The surface that this nanobody covers on its target, a DUF2779 domain-containing protein from Campylobacterales, is largely helical, with loop and strand residues at its margins. The target sequence may be one domain of a longer protein.

Target: MTNKIINKTYIKTHTKLIRDYFSALTFPIYYLELSEVKQSEKKCSYFFYSLHIEYEDKSIEHKELDIVDNSDSHLTLAAILCKDIPNNVSILSSNIKMQKQIIKDLAIKYESLSPNLISIYENSKDLHCAFKETKEQF

Starting nanobody: QVQLQESGGGLVQAGGSLRLSCKASGIIFIDYLMTWYRQAPGKERELVALILPSGLAETVDSVKGRFTISRDNVQNTVYLEMNNLKPEDTAVYYCNAWHFDTGRQYWGQGTQVTVSS

Computed backbone of the complex, before any changes:
Amino acid sequence: MTNKIINKTYIKTHTKLIRDYFSALTFPIYYLELSEVKQSEKKCSYFFYSLHIEYEDKSIEHKELDIVDNSDSHLTLAAILCKDIPNNVSILSSNIKMQKQIIKDLAIKYESLSPNLISIYENSKDLHCAFKETKEQF
Amino acid sequence: QVQLQESGGGLVQAGGSLRLSCKASGIIFIDYLMTWYRQAPGKERELVALILPSGLAETVDSVKGRFTISRDNVQNTVYLEMNNLKPEDTAVYYCNAWHFDTGRQYWGQGTQVTVSS
Repeated sequence: MTNKIINKTYIKTHTKLIRDYFSALTFPIYYLELSEVKQSEKKCSYFFYSLHIEYEDKSIEHKELDIVDNSDSHLTLAAILCKDIPNNVSILSSNIKMQKQIIKDLAIKYESLSPNLISIYENSKDLHCAFKETKEQF
Repeated sequence: QVQLQESGGGLVQAGGSLRLSCKASGIIFIDYLMTWYRQAPGKERELVALILPSGLAETVDSVKGRFTISRDNVQNTVYLEMNNLKPEDTAVYYCNAWHFDTGRQYWGQGTQVTVSS
């Protein structure tokens, strides 16, 4: 049970460590969790989507969706990402490898959405990096 | 009460054009992703195009270059301009509103598009 779930308590508990490590972060800070579960028949995908937005005043907004559908879940996810996450913002993820692969695939497939999706891809950083030095000091 | 009303369907010859409209009432229009779907007899409903409140839009490959989606956020209306229509475009076309924050969906009753050869 080593998976960390980003939630409001986790962000509040660790916000100073996170912000000290990532000195170039700008508010608001976007904590994005995105995962894909492919069905065995490859007929469609389910996406788990969770977004926390941390503001400078320490308030946190949260949105969570299961994007379950038929033939269009990939395009729907791409649209949601482009709606919720502005260009050139600070993005942190606990599952960075899977998240970046999903976003890269969407950006390749959906040309008109690609500039925003590429921005999300390029500005996403690995949240776990802030905690590696803490373990070594222990 | 939320209502989505499609119009503009009909019978057209192959190579022809149609413009579908969907008027929304009872929602805050800019909170919704607007999507056109279609369903041919005996087939599953499929996404055709979608559009964000900003006007940023995407279409599926089978209609790319032929169909254009647009929205008027003042009139709470989404459009589908269909050009170079083919018999395989024959379907009932449905308007869908998908709430960005909750995932709540609303559907119109559909408008028939029939393309003859």

Residues are numbered sequentially along each chain, not by an antibody convention. All structures and effects on binding described here are computational judgments from a modelled interface, and none is measured.

In the starting complex, the binder's CDR2 lies across target Leu75, Ala79, Cys82 and Lys83 and extends to Tyr110, Ser112 and Leu113. CDR3 reaches target Lys63, Leu65, Thr76 and Ile80, while framework residues meet Asp72. Each mutant is made from the working design, the best sequence so far, and compared with it.

The E58K mutant has a predicted affinity far below that of the working design. Binder Glu58, in CDR2, lies against target Leu75 and Tyr110 and hydrogen-bonds to both the side chain and backbone of Ser112. Lysine yields no reliable docking arrangement, so its contacts cannot be read. A long, positively charged side chain may be ill suited to this site.

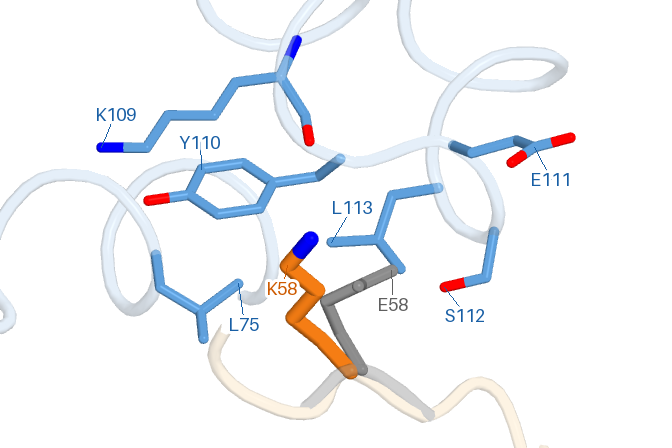
E58K laid onto the earlier pose near target Leu75, Tyr110, Ser112 and Leu113, with the old side chain gray, the new one orange and target residues blue. Each close-up shows one of several predicted models, with close polar atoms joined by dashes; the discussion ignores those that don't recur across predictions.

Relative to the working design, L52K is predicted to make a much poorer binder. Leu52, also in CDR2, rests on target Ala79, Cys82 and Lys83, and with lysine the complex cannot be modelled with confidence. The replacement probably brings charge into a nonpolar contact, close to the like charge of Lys83.

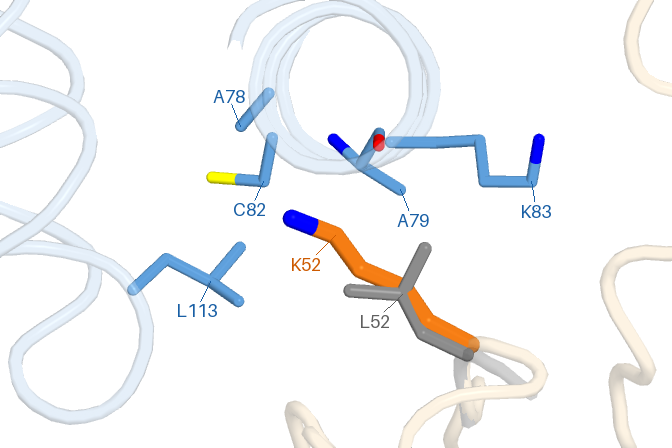
L52K laid onto the earlier pose, with target Ala79, Cys82 and Lys83.

The predicted affinity conferred by F100V trails that of the working design by a wide margin. Binder Phe100, in CDR3, leans on target Lys83 while its backbone hydrogen-bonds to Lys63. The valine mutant has no dependable pose. Valine could in principle make the same backbone bond, which suggests that the reach and flat face of the ring matter.

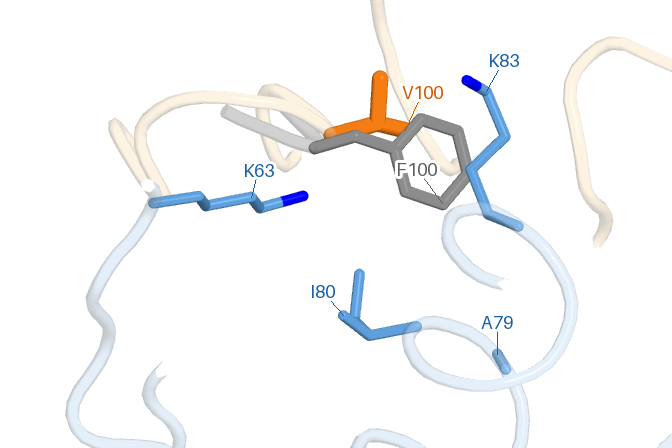
F100V with target Lys63, Ala79, Ile80 and Lys83.

Against the working design, L33I is predicted to leave the nanobody a poorer binder. Leu33, in CDR1, sits on target Ala79, whereas isoleucine only grazes Ala79 and Ile80. Binder Leu47 also trades its packing on Asp72 for a backbone hydrogen bond to Ser71. The isomers are equally large, so the likely fault is shape: isoleucine branches nearer the backbone and seems to meet the helix less well.

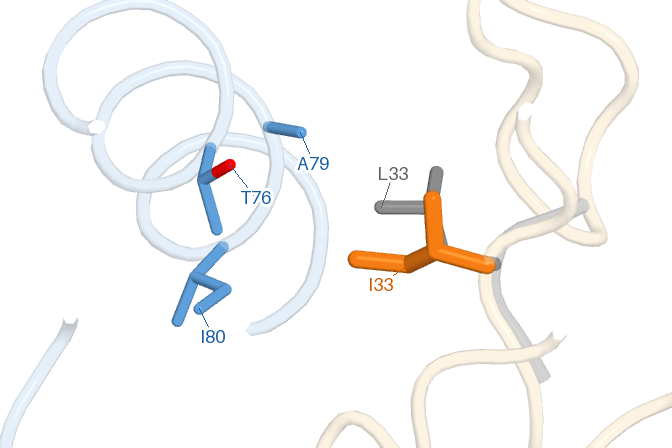
L33I with target Thr76, Ala79 and Ile80.

Under L52I, the interface is expected to become stronger. Isoleucine touches the same target residues as leucine, namely Ala79, Cys82 and Lys83. Nearby, binder Glu58 gains contact with Leu113, and Ala57 loses its backbone hydrogen bond to Ser112. The different branching may seat CDR2 better, although the contacts alone do not establish why. The L52I mutant becomes the working design.

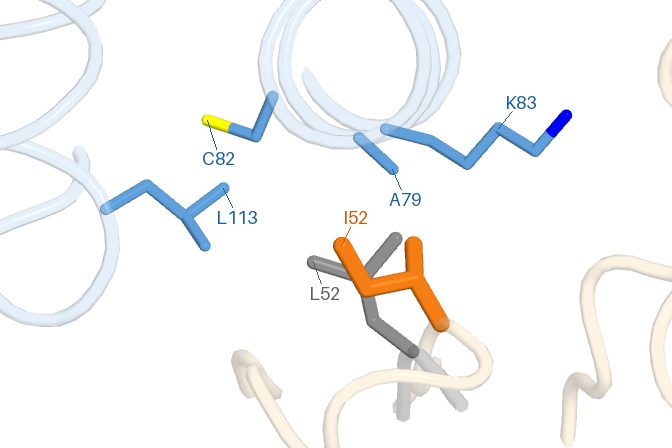
L52I with target Ala79, Cys82, Lys83 and Leu113.

I52A is computed to be strongly unfavorable for binding. Cutting the side chain to a methyl group removes most of the bulk that covers target Ala79, Cys82 and Lys83, and no convincing pose remains. Together with the lysine result, this suggests that position 52 needs both size and nonpolar character. Ile52 stays.

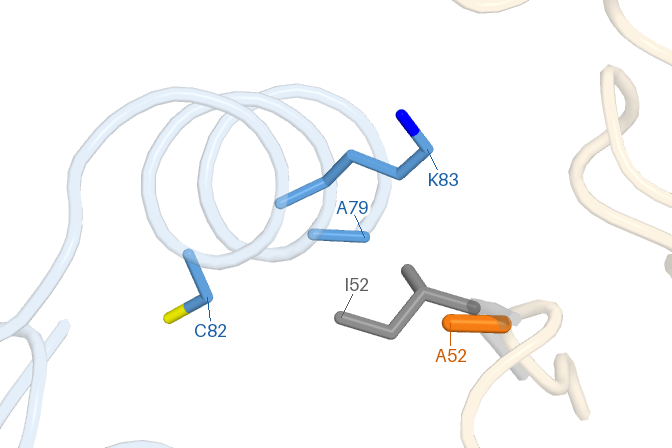
I52A with target Ala79, Cys82 and Lys83.

The F100W mutant shows decreased predicted affinity. In the working design, binder Phe100 contacts target Ile80 as well as Lys83. Tryptophan keeps these contacts and the backbone bond to Lys63, and also reaches Ala79. The contacts do not account for the decline, though the larger ring may be harder to accommodate.

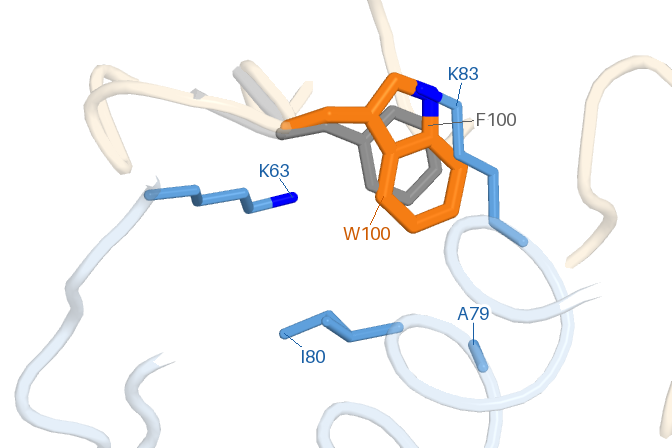
F100W with target Lys63, Ala79, Ile80 and Lys83.

Relative to the working design, L50R makes a poorer binder in the prediction. Leu50, in CDR2, covers target Leu75 and Ala79. Arginine keeps Leu75 but forms salt bridges with Asp69 and Asp72 and a hydrogen bond to the Asp72 backbone, and the whole pose shifts. Binder Ile52 and Leu56 move onto Leu75, with Leu56 also meeting Tyr110, while Leu33 leaves Ala79 and Ile52 leaves Cys82 and Lys83. The new ion pairs apparently do not repay the packing given up along the helix.

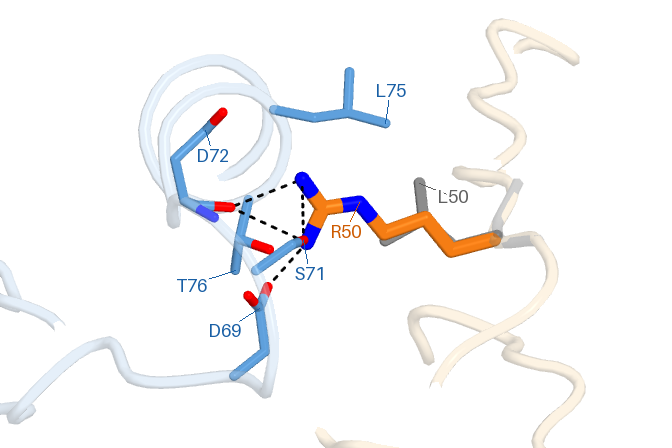
L50R with the old binder laid onto the new pose, showing target Asp69, Asp72 and Leu75.

The affinity conferred by E58V is predicted to roughly equal that of the working design. Valine retains contact with target Leu75 and Leu113 but gives up Tyr110 and the hydrogen bonds to Ser112. Elsewhere, binder Ala57 regains its backbone bond to Ser112, Tyr37 bonds to Asp72, and Leu50 loses Ala79. The glutamate's hydrogen bonds thus appear dispensable, perhaps because the gains offset them. With no clear advantage for valine, Glu58 is kept.

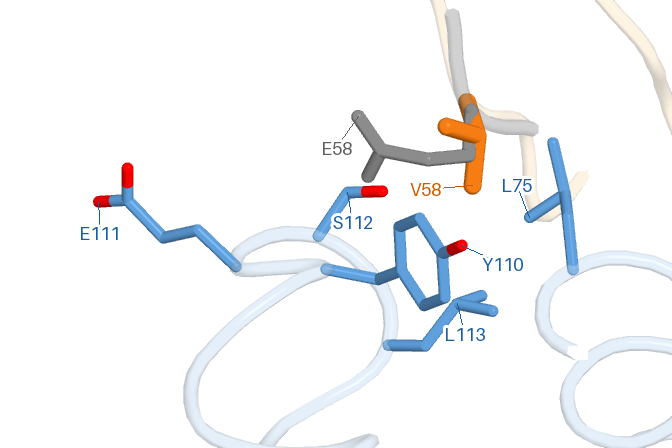
E58V with target Leu75, Tyr110, Ser112 and Leu113.

Against the working design, L56I is expected to give a weaker binder. Leu56, in CDR2, lies against target Cys82 and Leu113. Isoleucine loses Cys82 and merely brushes Ser112 and Leu113. Leucine carries its branch farther from the backbone, which probably helps it span this part of the surface.

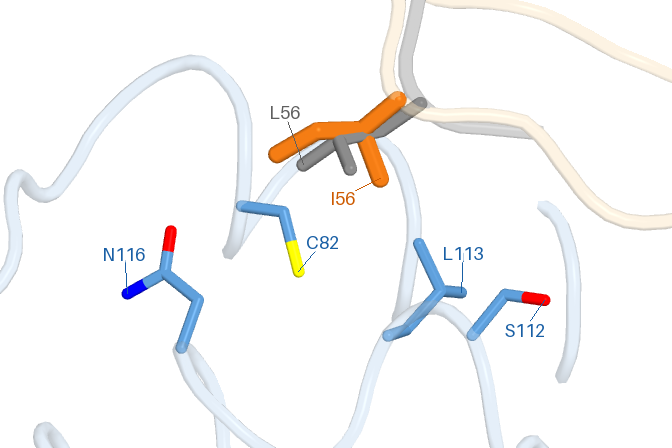
L56I with target Cys82, Ser112 and Leu113.

Under E58K, now in the presence of Ile52, the modelled interface becomes far weaker. The glutamate being replaced contacts target Leu75, Tyr110, Ser112 and Leu113, and lysine again gives no trustworthy pose. Since valine is tolerated, loss of the negative charge or the hydrogen bonds is unlikely to be the whole cause. The length or positive charge of lysine is the more plausible problem.

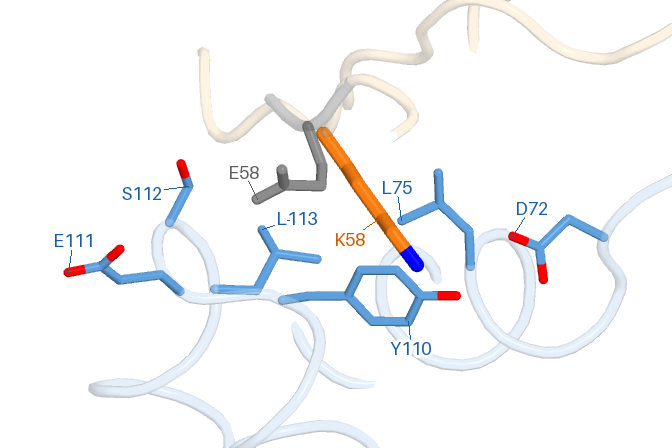
E58K laid onto the pose of the Ile52 design, with target Leu75, Tyr110, Ser112 and Leu113.

L56H is highly unfavorable in the calculation. A polar, rigid ring takes the place of the leucine that bridges target Cys82 and Leu113, and the binder is no longer placed with any certainty. Taken with L56I, this implies that the site is sensitive to shape and probably to polarity too.

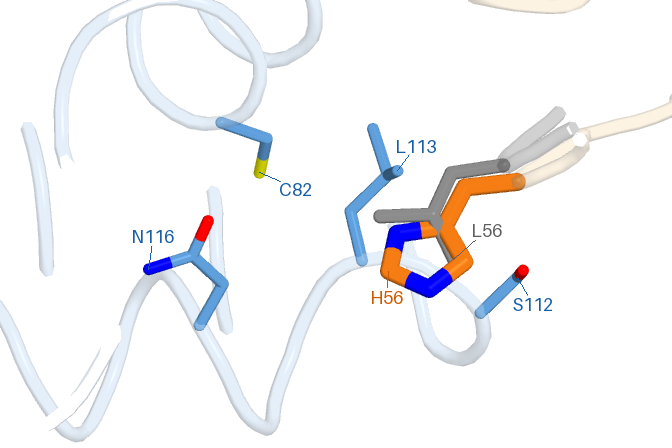
L56H with target Cys82, Ser112 and Leu113.

The F100Y mutant has sharply decreased predicted affinity. Tyrosine keeps the phenylalanine's contacts with target Ile80 and Lys83 and its backbone bond to Lys63, and binder Pro53 comes to rest on Lys83. These contacts do not explain so large a loss. One possibility is that the added hydroxyl is partly buried without a hydrogen-bonding partner.

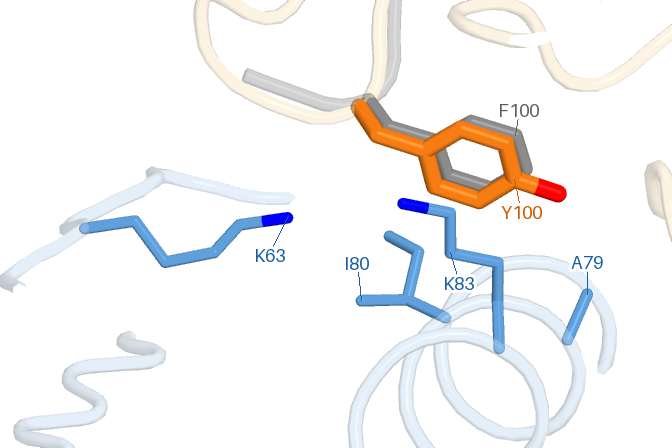
F100Y with target Lys63, Ile80 and Lys83.

Relative to the working design, P53D is predicted to make a better binder. Pro53, in CDR2, has only a marginal contact with target Lys83. Aspartate lies against that lysine and forms a salt bridge with it, although binder Ile52 loses touch with Cys82. The gain plausibly comes from supplying a complementary charge at a position that previously contributed little. Asp53 joins Ile52 in the working design.

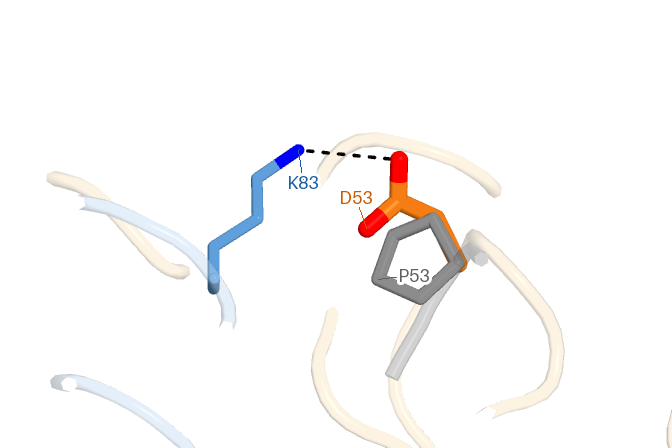
P53D with target Lys83.

The predicted affinity conferred by L33F falls short of that of the working design. Phenylalanine extends the CDR1 contact from target Ala79 to Ile80 and Lys83, and binder Ala57 recovers its backbone bond to Ser112. However, Ile52 loses Lys83, Leu56 loses Cys82 and Glu58 loses Leu113. The ring appears to win its contacts at the expense of CDR2, so Leu33 is retained.

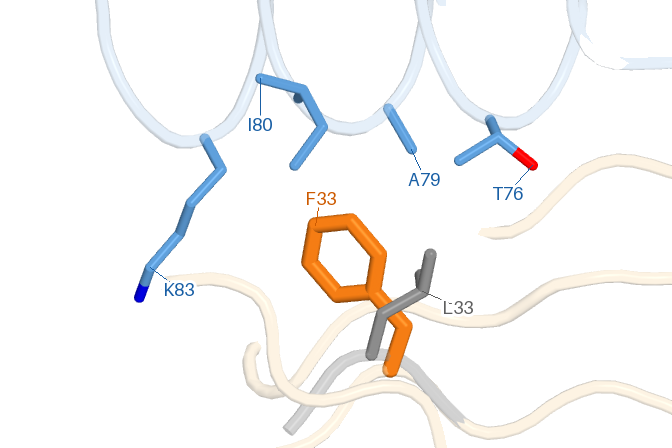
L33F with target Ala79, Ile80 and Lys83.

The best design overall is L52I+P53D, which has a confidently modelled interface and is predicted to bind far better than the starting nanobody.

Final nanobody: QVQLQESGGGLVQAGGSLRLSCKASGIIFIDYLMTWYRQAPGKERELVALIIDSGLAETVDSVKGRFTISRDNVQNTVYLEMNNLKPEDTAVYYCNAWHFDTGRQYWGQGTQVTVSS

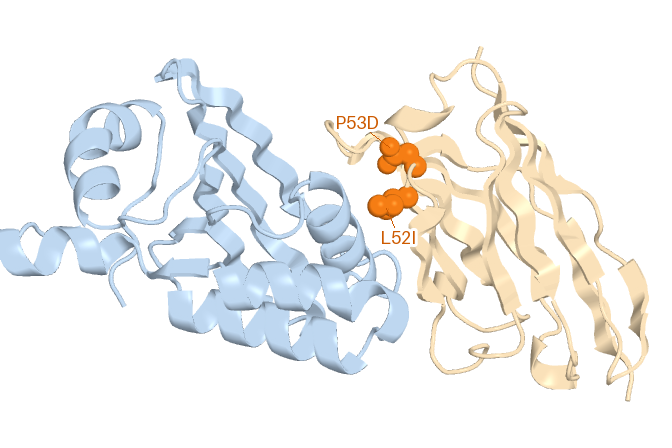
The final complex, with the target pale blue, the binder pale orange and the side chains changed by L52I+P53D as orange spheres.

On this target, the predictions favor closely fitted nonpolar side chains over the helical patch formed by Leu75, Ala79, Ile80, Cys82 and Leu113. Among the residues tried, leucine is preferred at binder positions 33, 50 and 56, isoleucine at 52 and phenylalanine at 100. Even the exchange of leucine and isoleucine matters, and its direction depends on the position. Negative charge is favored at binder position 53, opposite target Lys83, while position 58 accepts either glutamate or valine. Binder Leu47 against Asp72 and Leu75, Trp98 against Leu65 and Ile80, and the salt bridge from Asp101 to Lys63 complete the modelled interface, but none of these is varied.

The predictions disfavor positive charge at binder positions 50, 52 and 58, small side chains at 52 and 100, histidine at 56, and enlargement of Leu33 or Phe100. They favor an added contact, even a salt bridge, only where it leaves the fit along the helix largely intact.